Substitutions in a nanobody directed at an HPt domain-containing protein

The target was an HPt domain-containing protein from Novosphingobium, modelled with this sequence: MDLIDRELTLSQFEALPPEVVAPLCEATASDLREWSLRLLEAVVAEDPEAVRRARHSLKGLCANFGADSVMQHAGGDLRPPEARARFQDCIEATITAVLAIAAPLIPQ

The starting binder was a nanobody, numbered here sequentially along its chain: QLQLVESGGGLVQAGGSMRLSCAASGSIPFKPMGWHRQAPGKQRELVAAIILRVPLYDDSVKGRFTISRDNTKNTVYLQMNSLKVEDTAVYYCARARSFLGEPDYWGQGTQVTVSS

Predicted structure:
Amino acid sequence: MDLIDRELTLSQFEALPPEVVAPLCEATASDLREWSLRLLEAVVAEDPEAVRRARHSLKGLCANFGADSVMQHAGGDLRPPEARARFQDCIEATITAVLAIAAPLIPQ
Amino acid sequence: QLQLVESGGGLVQAGGSMRLSCAASGSIPFKPMGWHRQAPGKQRELVAAIILRVPLYDDSVKGRFTISRDNTKNTVYLQMNSLKVEDTAVYYCARARSFLGEPDYWGQGTQVTVSS
């Protein structure tokens, strides 16, 4: 299973003015990390409303990149620590994949 | 089913300011939102968009217009300063499924008229 839909992701960044690509990459990384941490905190705190809100936010973010692997992990049972670690690894791998597609489009 | 309702348009003298609002009937926090305009006899053109928290602008409005969003109110704003006669148009709020992709929802539009 691919981390992202590479064709979809490229097509979205190619449509953008070059000057916004870097700030958008930074915002994407920041938002994915923020909501991933909020999800993990909600799981540990046993707060089901916070879990639902964080999952909903991640789904919205991930749709931009077809990031199905993140959503598969986010929708699973995150109570085991090893599941949380795999989810965090998937988040970071997804960020890396998105930024790799966007990087050639960033002006010097 | 999302509905977008624009408000705030009207008549203003060149050099003046105006603020447009777009109220959404549903959740928009992670969807690209934008303002488009259509002047008489012209094609509808993107004026400004906001993707996550990153704004972008057509070159003709940079430094004069500011797009923002309030996710707690499901509302998007366009602050227009230093207005010019060439800014005269019907302004439409739009939501897109993808970054600068085709909008999947449009408002009905609000007229902005800038007199010299």

All structures were predicted, and every effect reported rests on a computed assessment of the interface rather than a measurement.

The first mutant carried Val54→Phe in CDR2, and recognition of the target was predicted to deteriorate relative to the starting design. Valine had rested against Val20, Pro23 and Leu24 on a target helix. Phenylalanine kept Val20 and Pro23 but lost Leu24, and the binder's Leu52 and Arg53 both lost touch with target Ala27. Although CDR1 gained contacts, the ring seemed too bulky for CDR2 to sit as before. The starting design remained the running best.

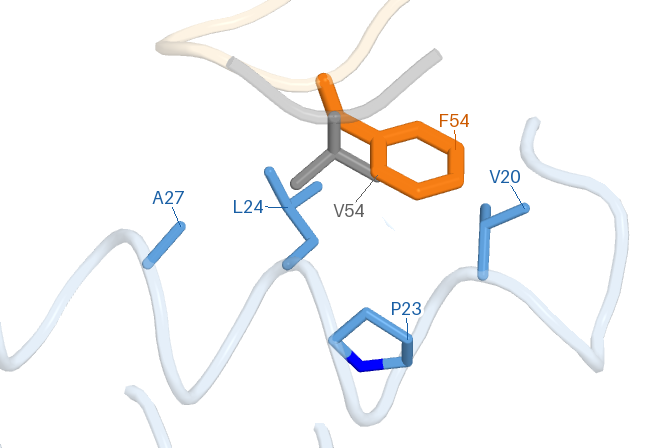
Val54→Phe, with the old side chain in gray, the new one in orange, and target Val20, Pro23, Leu24 and Ala27 in blue. Each close-up shows one of several predicted models, with close polar atoms joined by dashes; the text counts only contacts that most of the models share.

Given Leu52→Lys, also in CDR2, the model expected diminished binding. Leucine had spanned target Leu24, Ala27, Thr28 and Leu61. Lysine formed a salt bridge with target Asp31 but gave up both target leucines, which suggested that the charge pair did not repay the lost hydrophobic packing.

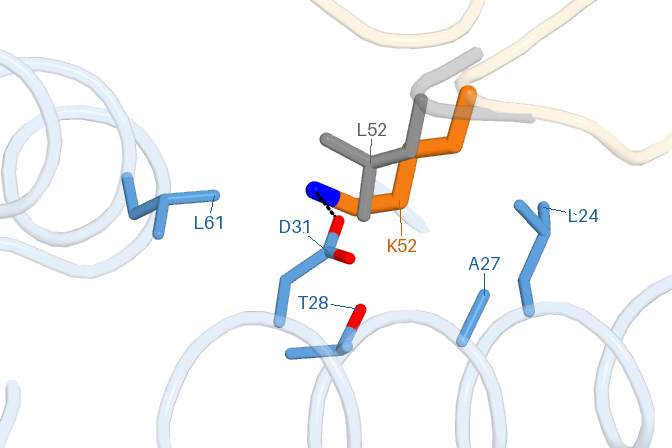
Leu52→Lys with target Leu24, Ala27, Thr28, Asp31 and Leu61.

Computationally, the mutant carrying Ile51→Leu bound comparably to the running best. The new CDR2 side chain preserved the contact with target Leu24 and also reached Leu16, while binder Phe99 lost target Phe13. Either isomer appeared to suit this nonpolar patch, and isoleucine was retained.

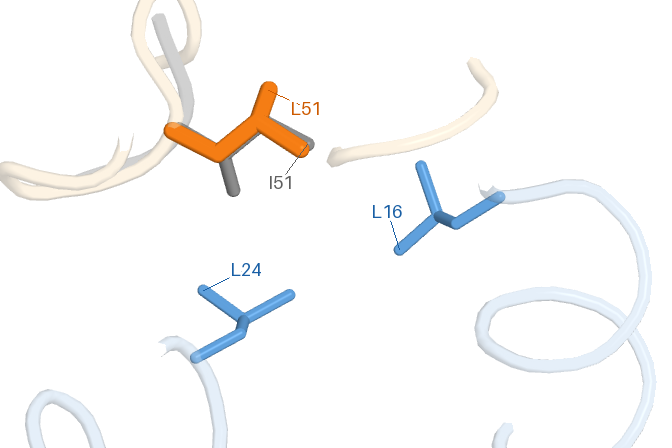
Ile51→Leu beside target Leu16 and Leu24.

Following Leu52→Val, the modelled complex showed severely impaired binding. Valine still met target Leu24 and Leu61 but no longer reached Ala27 or Thr28. Hydrophobic character alone was apparently insufficient, perhaps because a shorter, β-branched side chain could not fill the space that leucine had occupied.

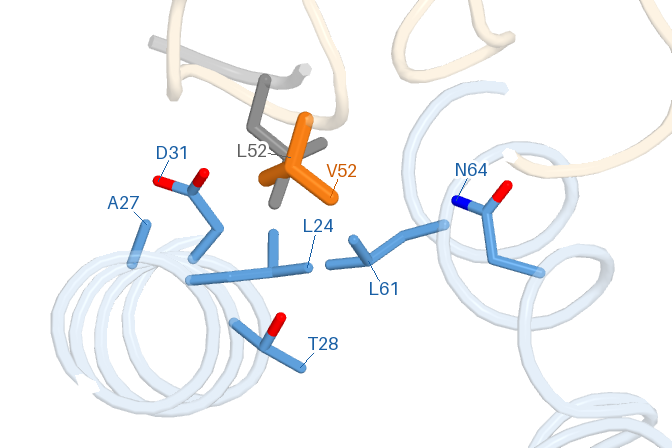
Leu52→Val among target Leu24, Ala27, Thr28 and Leu61.

With Leu56→Ile in CDR2, the binder was predicted to hold the target more tightly. Leucine had only grazed target Leu16, Pro17 and Val20, whereas isoleucine settled against Pro17 and Val20, where a loop leads into a helix. Elsewhere, binder Phe30 gained a contact with target Asp31 and a backbone hydrogen bond to Asn64, while CDR3 lost target Phe13 and Ala15. The benefit may therefore have come from a closer local fit or a small shift of the whole binder. This mutant became the running best.

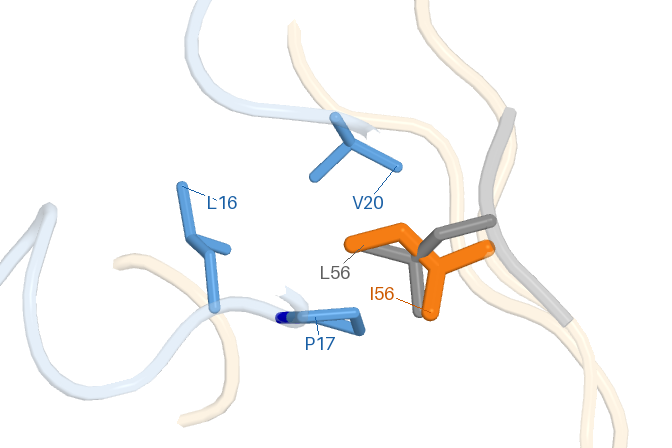
Leu56→Ile with target Leu16, Pro17 and Val20.

Set against this new running best, Ile56→Val was computed to be equivalent. Valine maintained the packing with target Pro17 and Val20, and no other contact changed, so the extra carbon of isoleucine seemed to contribute little. Isoleucine stayed in place.

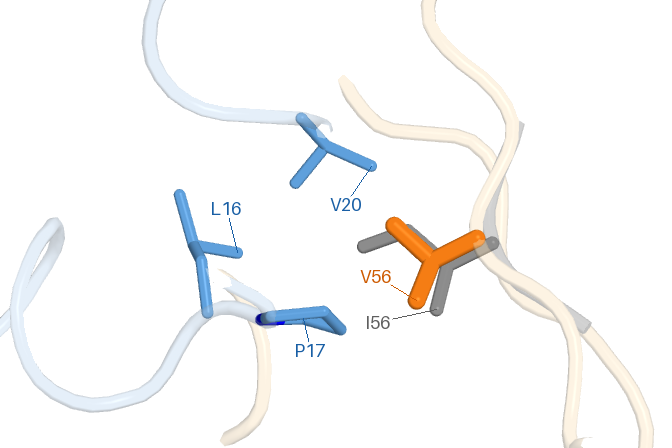
Ile56→Val beside target Leu16, Pro17 and Val20.

When Ile51→Thr was made, predicted recognition of the target declined. Isoleucine had lain against target Leu24, but threonine merely brushed that residue and Leu16. Threonine is also β-branched, yet it is smaller and bears a hydroxyl group, which probably made it a poor partner for these leucines.

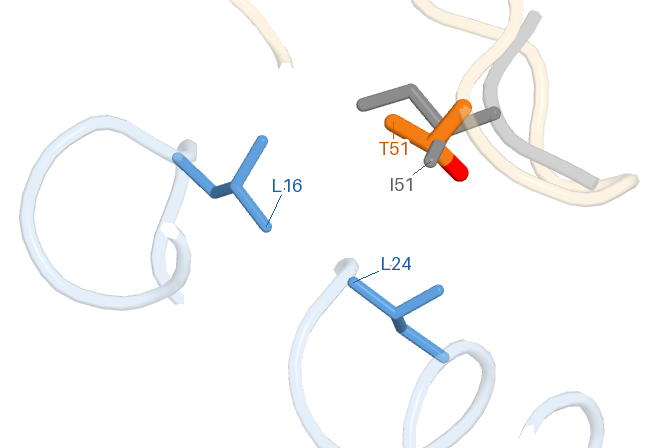
Ile51→Thr with target Leu16 and Leu24.

For Val54→Leu, the model expected greatly diminished binding. Leucine touched target Val20, Pro23 and Leu24 just as valine had, and the only contact lost was between binder Ile56 and target Pro17. The longer side chain may have nudged the loop outward, but the contacts did not account for so large a penalty.

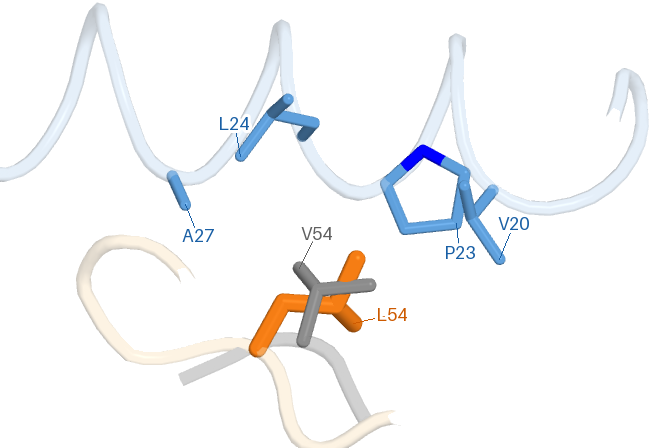
Val54→Leu with target Val20, Pro23, Leu24 and Ala27.

In the calculations, the Ile56→Gln mutant bound far less favorably than the running best. The substitution put a polar amide where isoleucine had covered target Pro17 and Val20, neither of which has a side chain able to form hydrogen bonds. That mismatch was a plausible cause, although the mutant could not be placed reliably enough to assign new contacts.

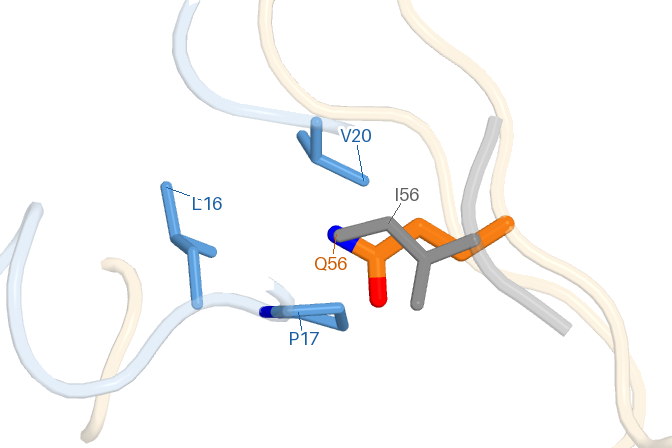
Ile56→Gln with target Leu16, Pro17 and Val20.

After Val54→Phe, this time in the presence of Ile56, the complex showed much weaker predicted binding. The ring again lost target Leu24, and binder Leu52 again lost target Ala27. In addition, binder Ile56 came away from target Pro17 and Val20. Together with the leucine mutant, this suggested that extra bulk at position 54 disturbed the packing of its neighbors.

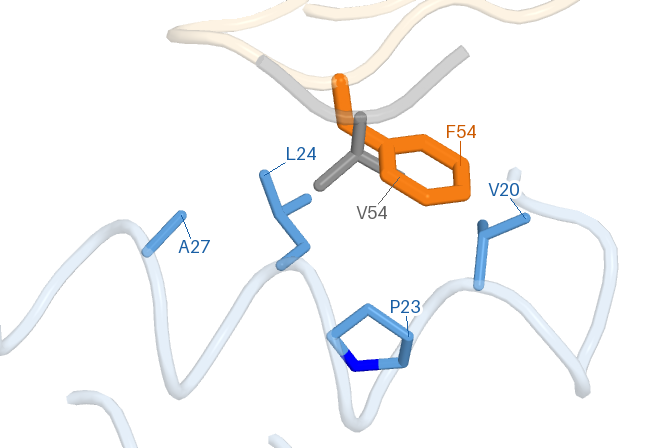
Val54→Phe beside target Val20, Pro23, Leu24 and Ala27.

With Leu52→Ala, the binder was expected to hold the target far less tightly. No dependable arrangement of the complex emerged, so the new contacts were unknown. A methyl group presumably could not replace leucine across target Leu24, Ala27, Thr28 and Leu61, in keeping with the earlier cost of shortening this side chain.

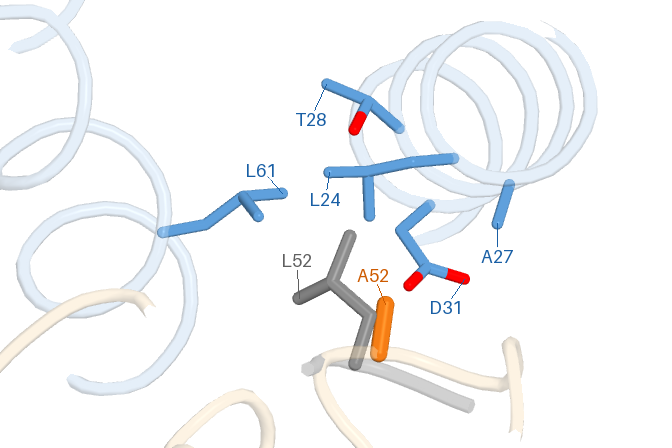
Leu52→Ala among target Leu24, Ala27, Thr28 and Leu61.

Compared with the running best, Phe30→Glu in CDR1 was computed to bind better. Phenylalanine had contacted target Asp31, Trp35, Ser57 and Leu61, with a backbone hydrogen bond to Asn64, whereas glutamate lay against target Trp35 and Gly60. In CDR3, binder Phe99 now took up target Leu61 and moved its backbone hydrogen bond from Gln12 to Asn64. Binder Leu100 gained target Ser11, and both CDR3 residues released target Leu16. Removing one ring may thus have let another settle more closely, since the glutamate formed no salt bridge that would explain the gain. This mutant became the running best, carrying Glu30 and Ile56.

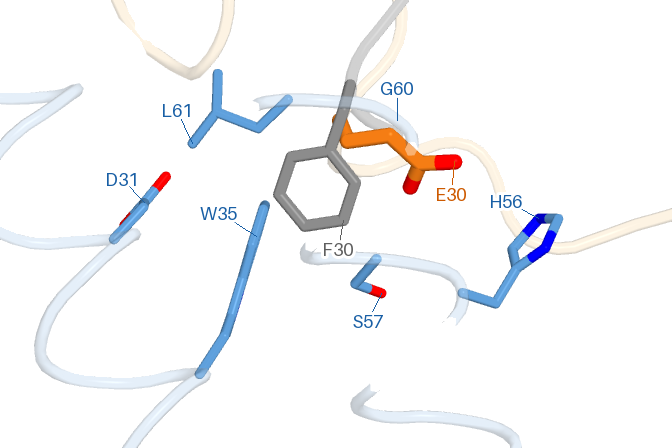
Phe30→Glu with target Asp31, Trp35, Ser57, Gly60 and Leu61.

When the reversion Ile56→Leu was made, recognition was predicted to continue essentially unaltered. Leucine once more only skimmed target Leu16, Pro17 and Val20, and binder Leu100 lost target Ser11. The closer packing of isoleucine seemed to matter less with Glu30 present, but Ile56 was carried forward.

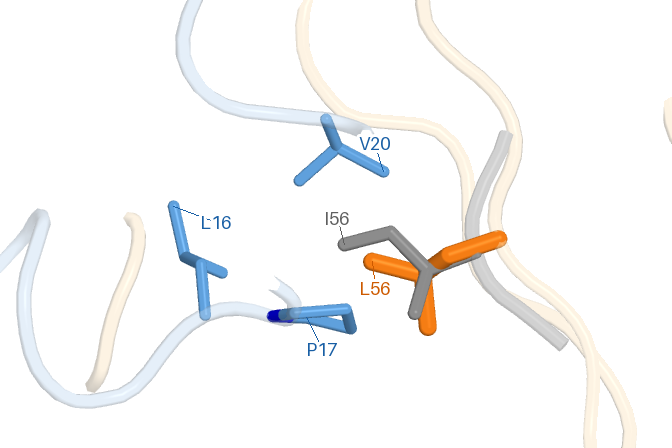
Ile56→Leu beside target Leu16, Pro17 and Val20.

Given Pro55→Gln in CDR2, the model expected sharply reduced binding. Neither side chain made more than marginal contact with target Val20. The losses lay elsewhere: binder Glu30 left target Gly60, binder Phe99 left target Leu61, and binder Arg53 lost its hydrogen bond to target Ser30. Because proline restricts the backbone, it may have served to hold the loop in shape.

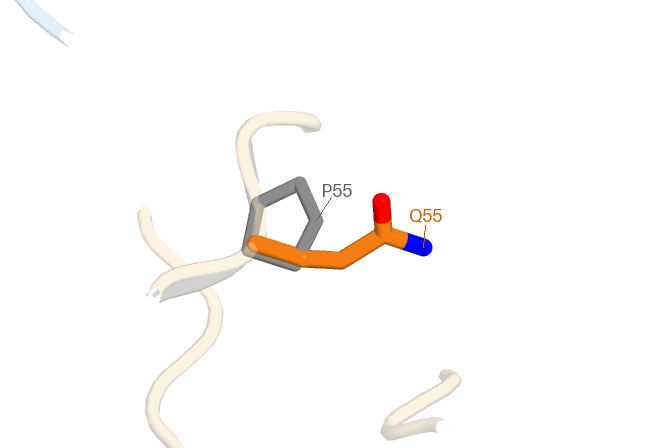
Pro55→Gln, with no target residue near enough to be drawn.

Computationally, the mutant carrying Ile51→Thr alongside Glu30 bound much less favorably than the running best. Packing against target Leu24 again dwindled to a light touch. This time binder Leu52 and Arg53 also lost target Ala27, and binder Glu30 lost target Trp35. This wider loosening might explain why the penalty was larger than before.

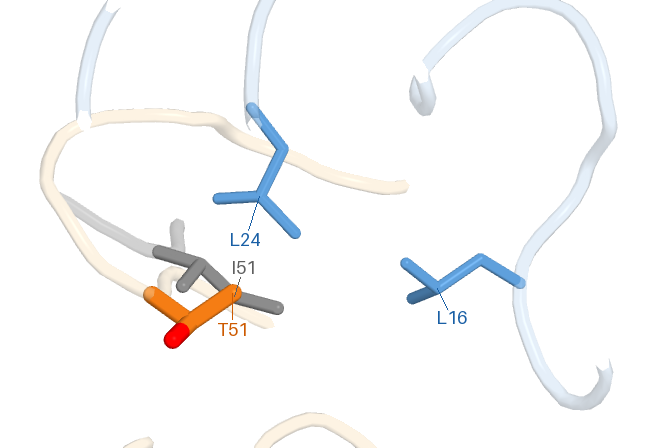
Ile51→Thr beside target Leu16 and Leu24.

Following Ser98→Trp in CDR3, the modelled complex showed impaired binding. Serine had scarcely met target Gln12 and Asn64, while tryptophan pressed against both and reached Leu8. Binder Phe99 and Leu100 regained target Leu16, but Phe99 lost target Leu61, binder Glu30 lost target Gly60, and the hydrogen bond from binder Arg53 to target Ser30 disappeared. The indole appeared to gain its contacts at the expense of more useful ones.

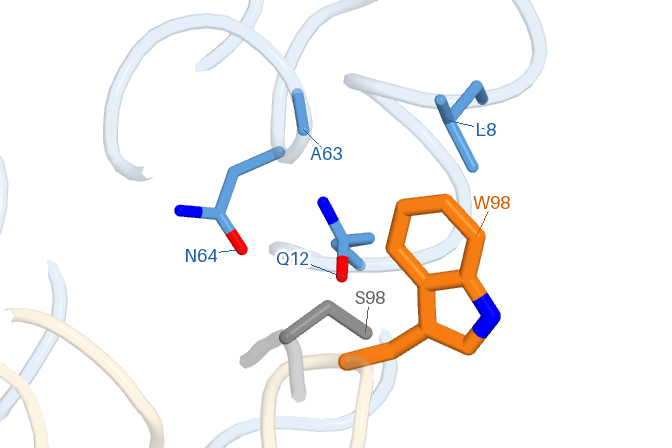
Ser98→Trp with target Leu8, Gln12, Ala63 and Asn64.

With Leu52→Gln, the binder was predicted to hold the target less tightly. Glutamine kept target Leu61 and formed hydrogen bonds with Thr28, Asp31 and the backbone of Ala27, but lost Leu24. Binder Phe99 also lost target Leu61 and its hydrogen bond to Asn64. As with lysine, polar interactions seemed an incomplete replacement for the packing of leucine, though both long side chains cost less than valine or alanine had in their respective comparisons.

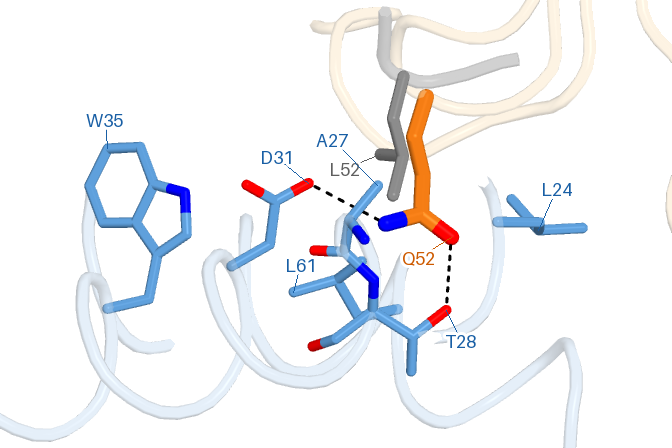
Leu52→Gln among target Leu24, Ala27, Thr28, Asp31 and Leu61.

Relative to the running best, Leu100→His in CDR3 gave better computed binding. Histidine preserved the packing with target Gln12 and Ala15 and the backbone hydrogen bond to Gln12, while giving up Ser11. Elsewhere, binder Ile51 gained target Leu16 and binder Phe99 gained target Phe13. The imidazole may have suited this partly polar stretch of helix and allowed the hydrophobic residues to seat more fully. The substitution was kept.

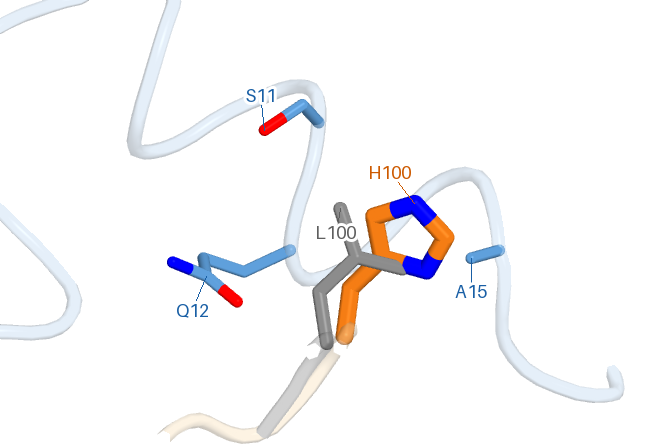
Leu100→His with target Ser11, Gln12 and Ala15.

The best design overall combined Phe30→Glu, Leu56→Ile and Leu100→His. Its interface was modelled with confidence, and it was predicted to bind far better than the starting design.

Its sequence was: QLQLVESGGGLVQAGGSMRLSCAASGSIPEKPMGWHRQAPGKQRELVAAIILRVPIYDDSVKGRFTISRDNTKNTVYLQMNSLKVEDTAVYYCARARSFHGEPDYWGQGTQVTVSS

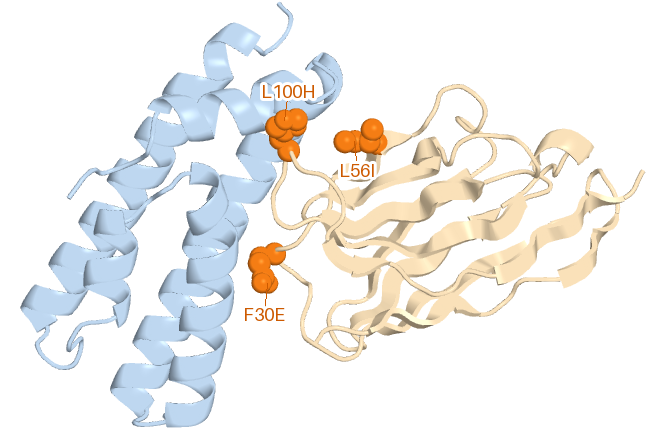
The whole final complex, with the target in pale blue, the binder in pale orange, and the substituted side chains Glu30, Ile56 and His100 as orange spheres.

Taken together, the predictions favored a binder that covered the target's hydrophobic surface around Val20, Leu24 and Leu61 with closely sized nonpolar side chains. In CDR2 this meant isoleucine or leucine at position 51, leucine at 52 and a compact valine at 54, with proline at 55 as a likely support for the loop. Position 56 called for an aliphatic residue: isoleucine or valine, or leucine when Glu30 was present. Binder Arg53 formed a salt bridge with target Asp31, and binder Phe99 lay among target Gln12, Phe13, Leu24, Leu61, Asn64 and Phe65, although neither was varied and their importance was inferred from contacts alone.

Around this core, the predictions preferred more polar residues, with glutamate at binder position 30 against target Trp35, Ser57, Gly60 and Leu61, and histidine at 100 against target Gln12 and Ala15. They disfavored shortening the binder's Leu52, enlarging Val54, exchanging Pro55 for glutamine and placing tryptophan at 98. They also disfavored every polar side chain tried at 51, 52 and 56, even where it added hydrogen bonds or a salt bridge.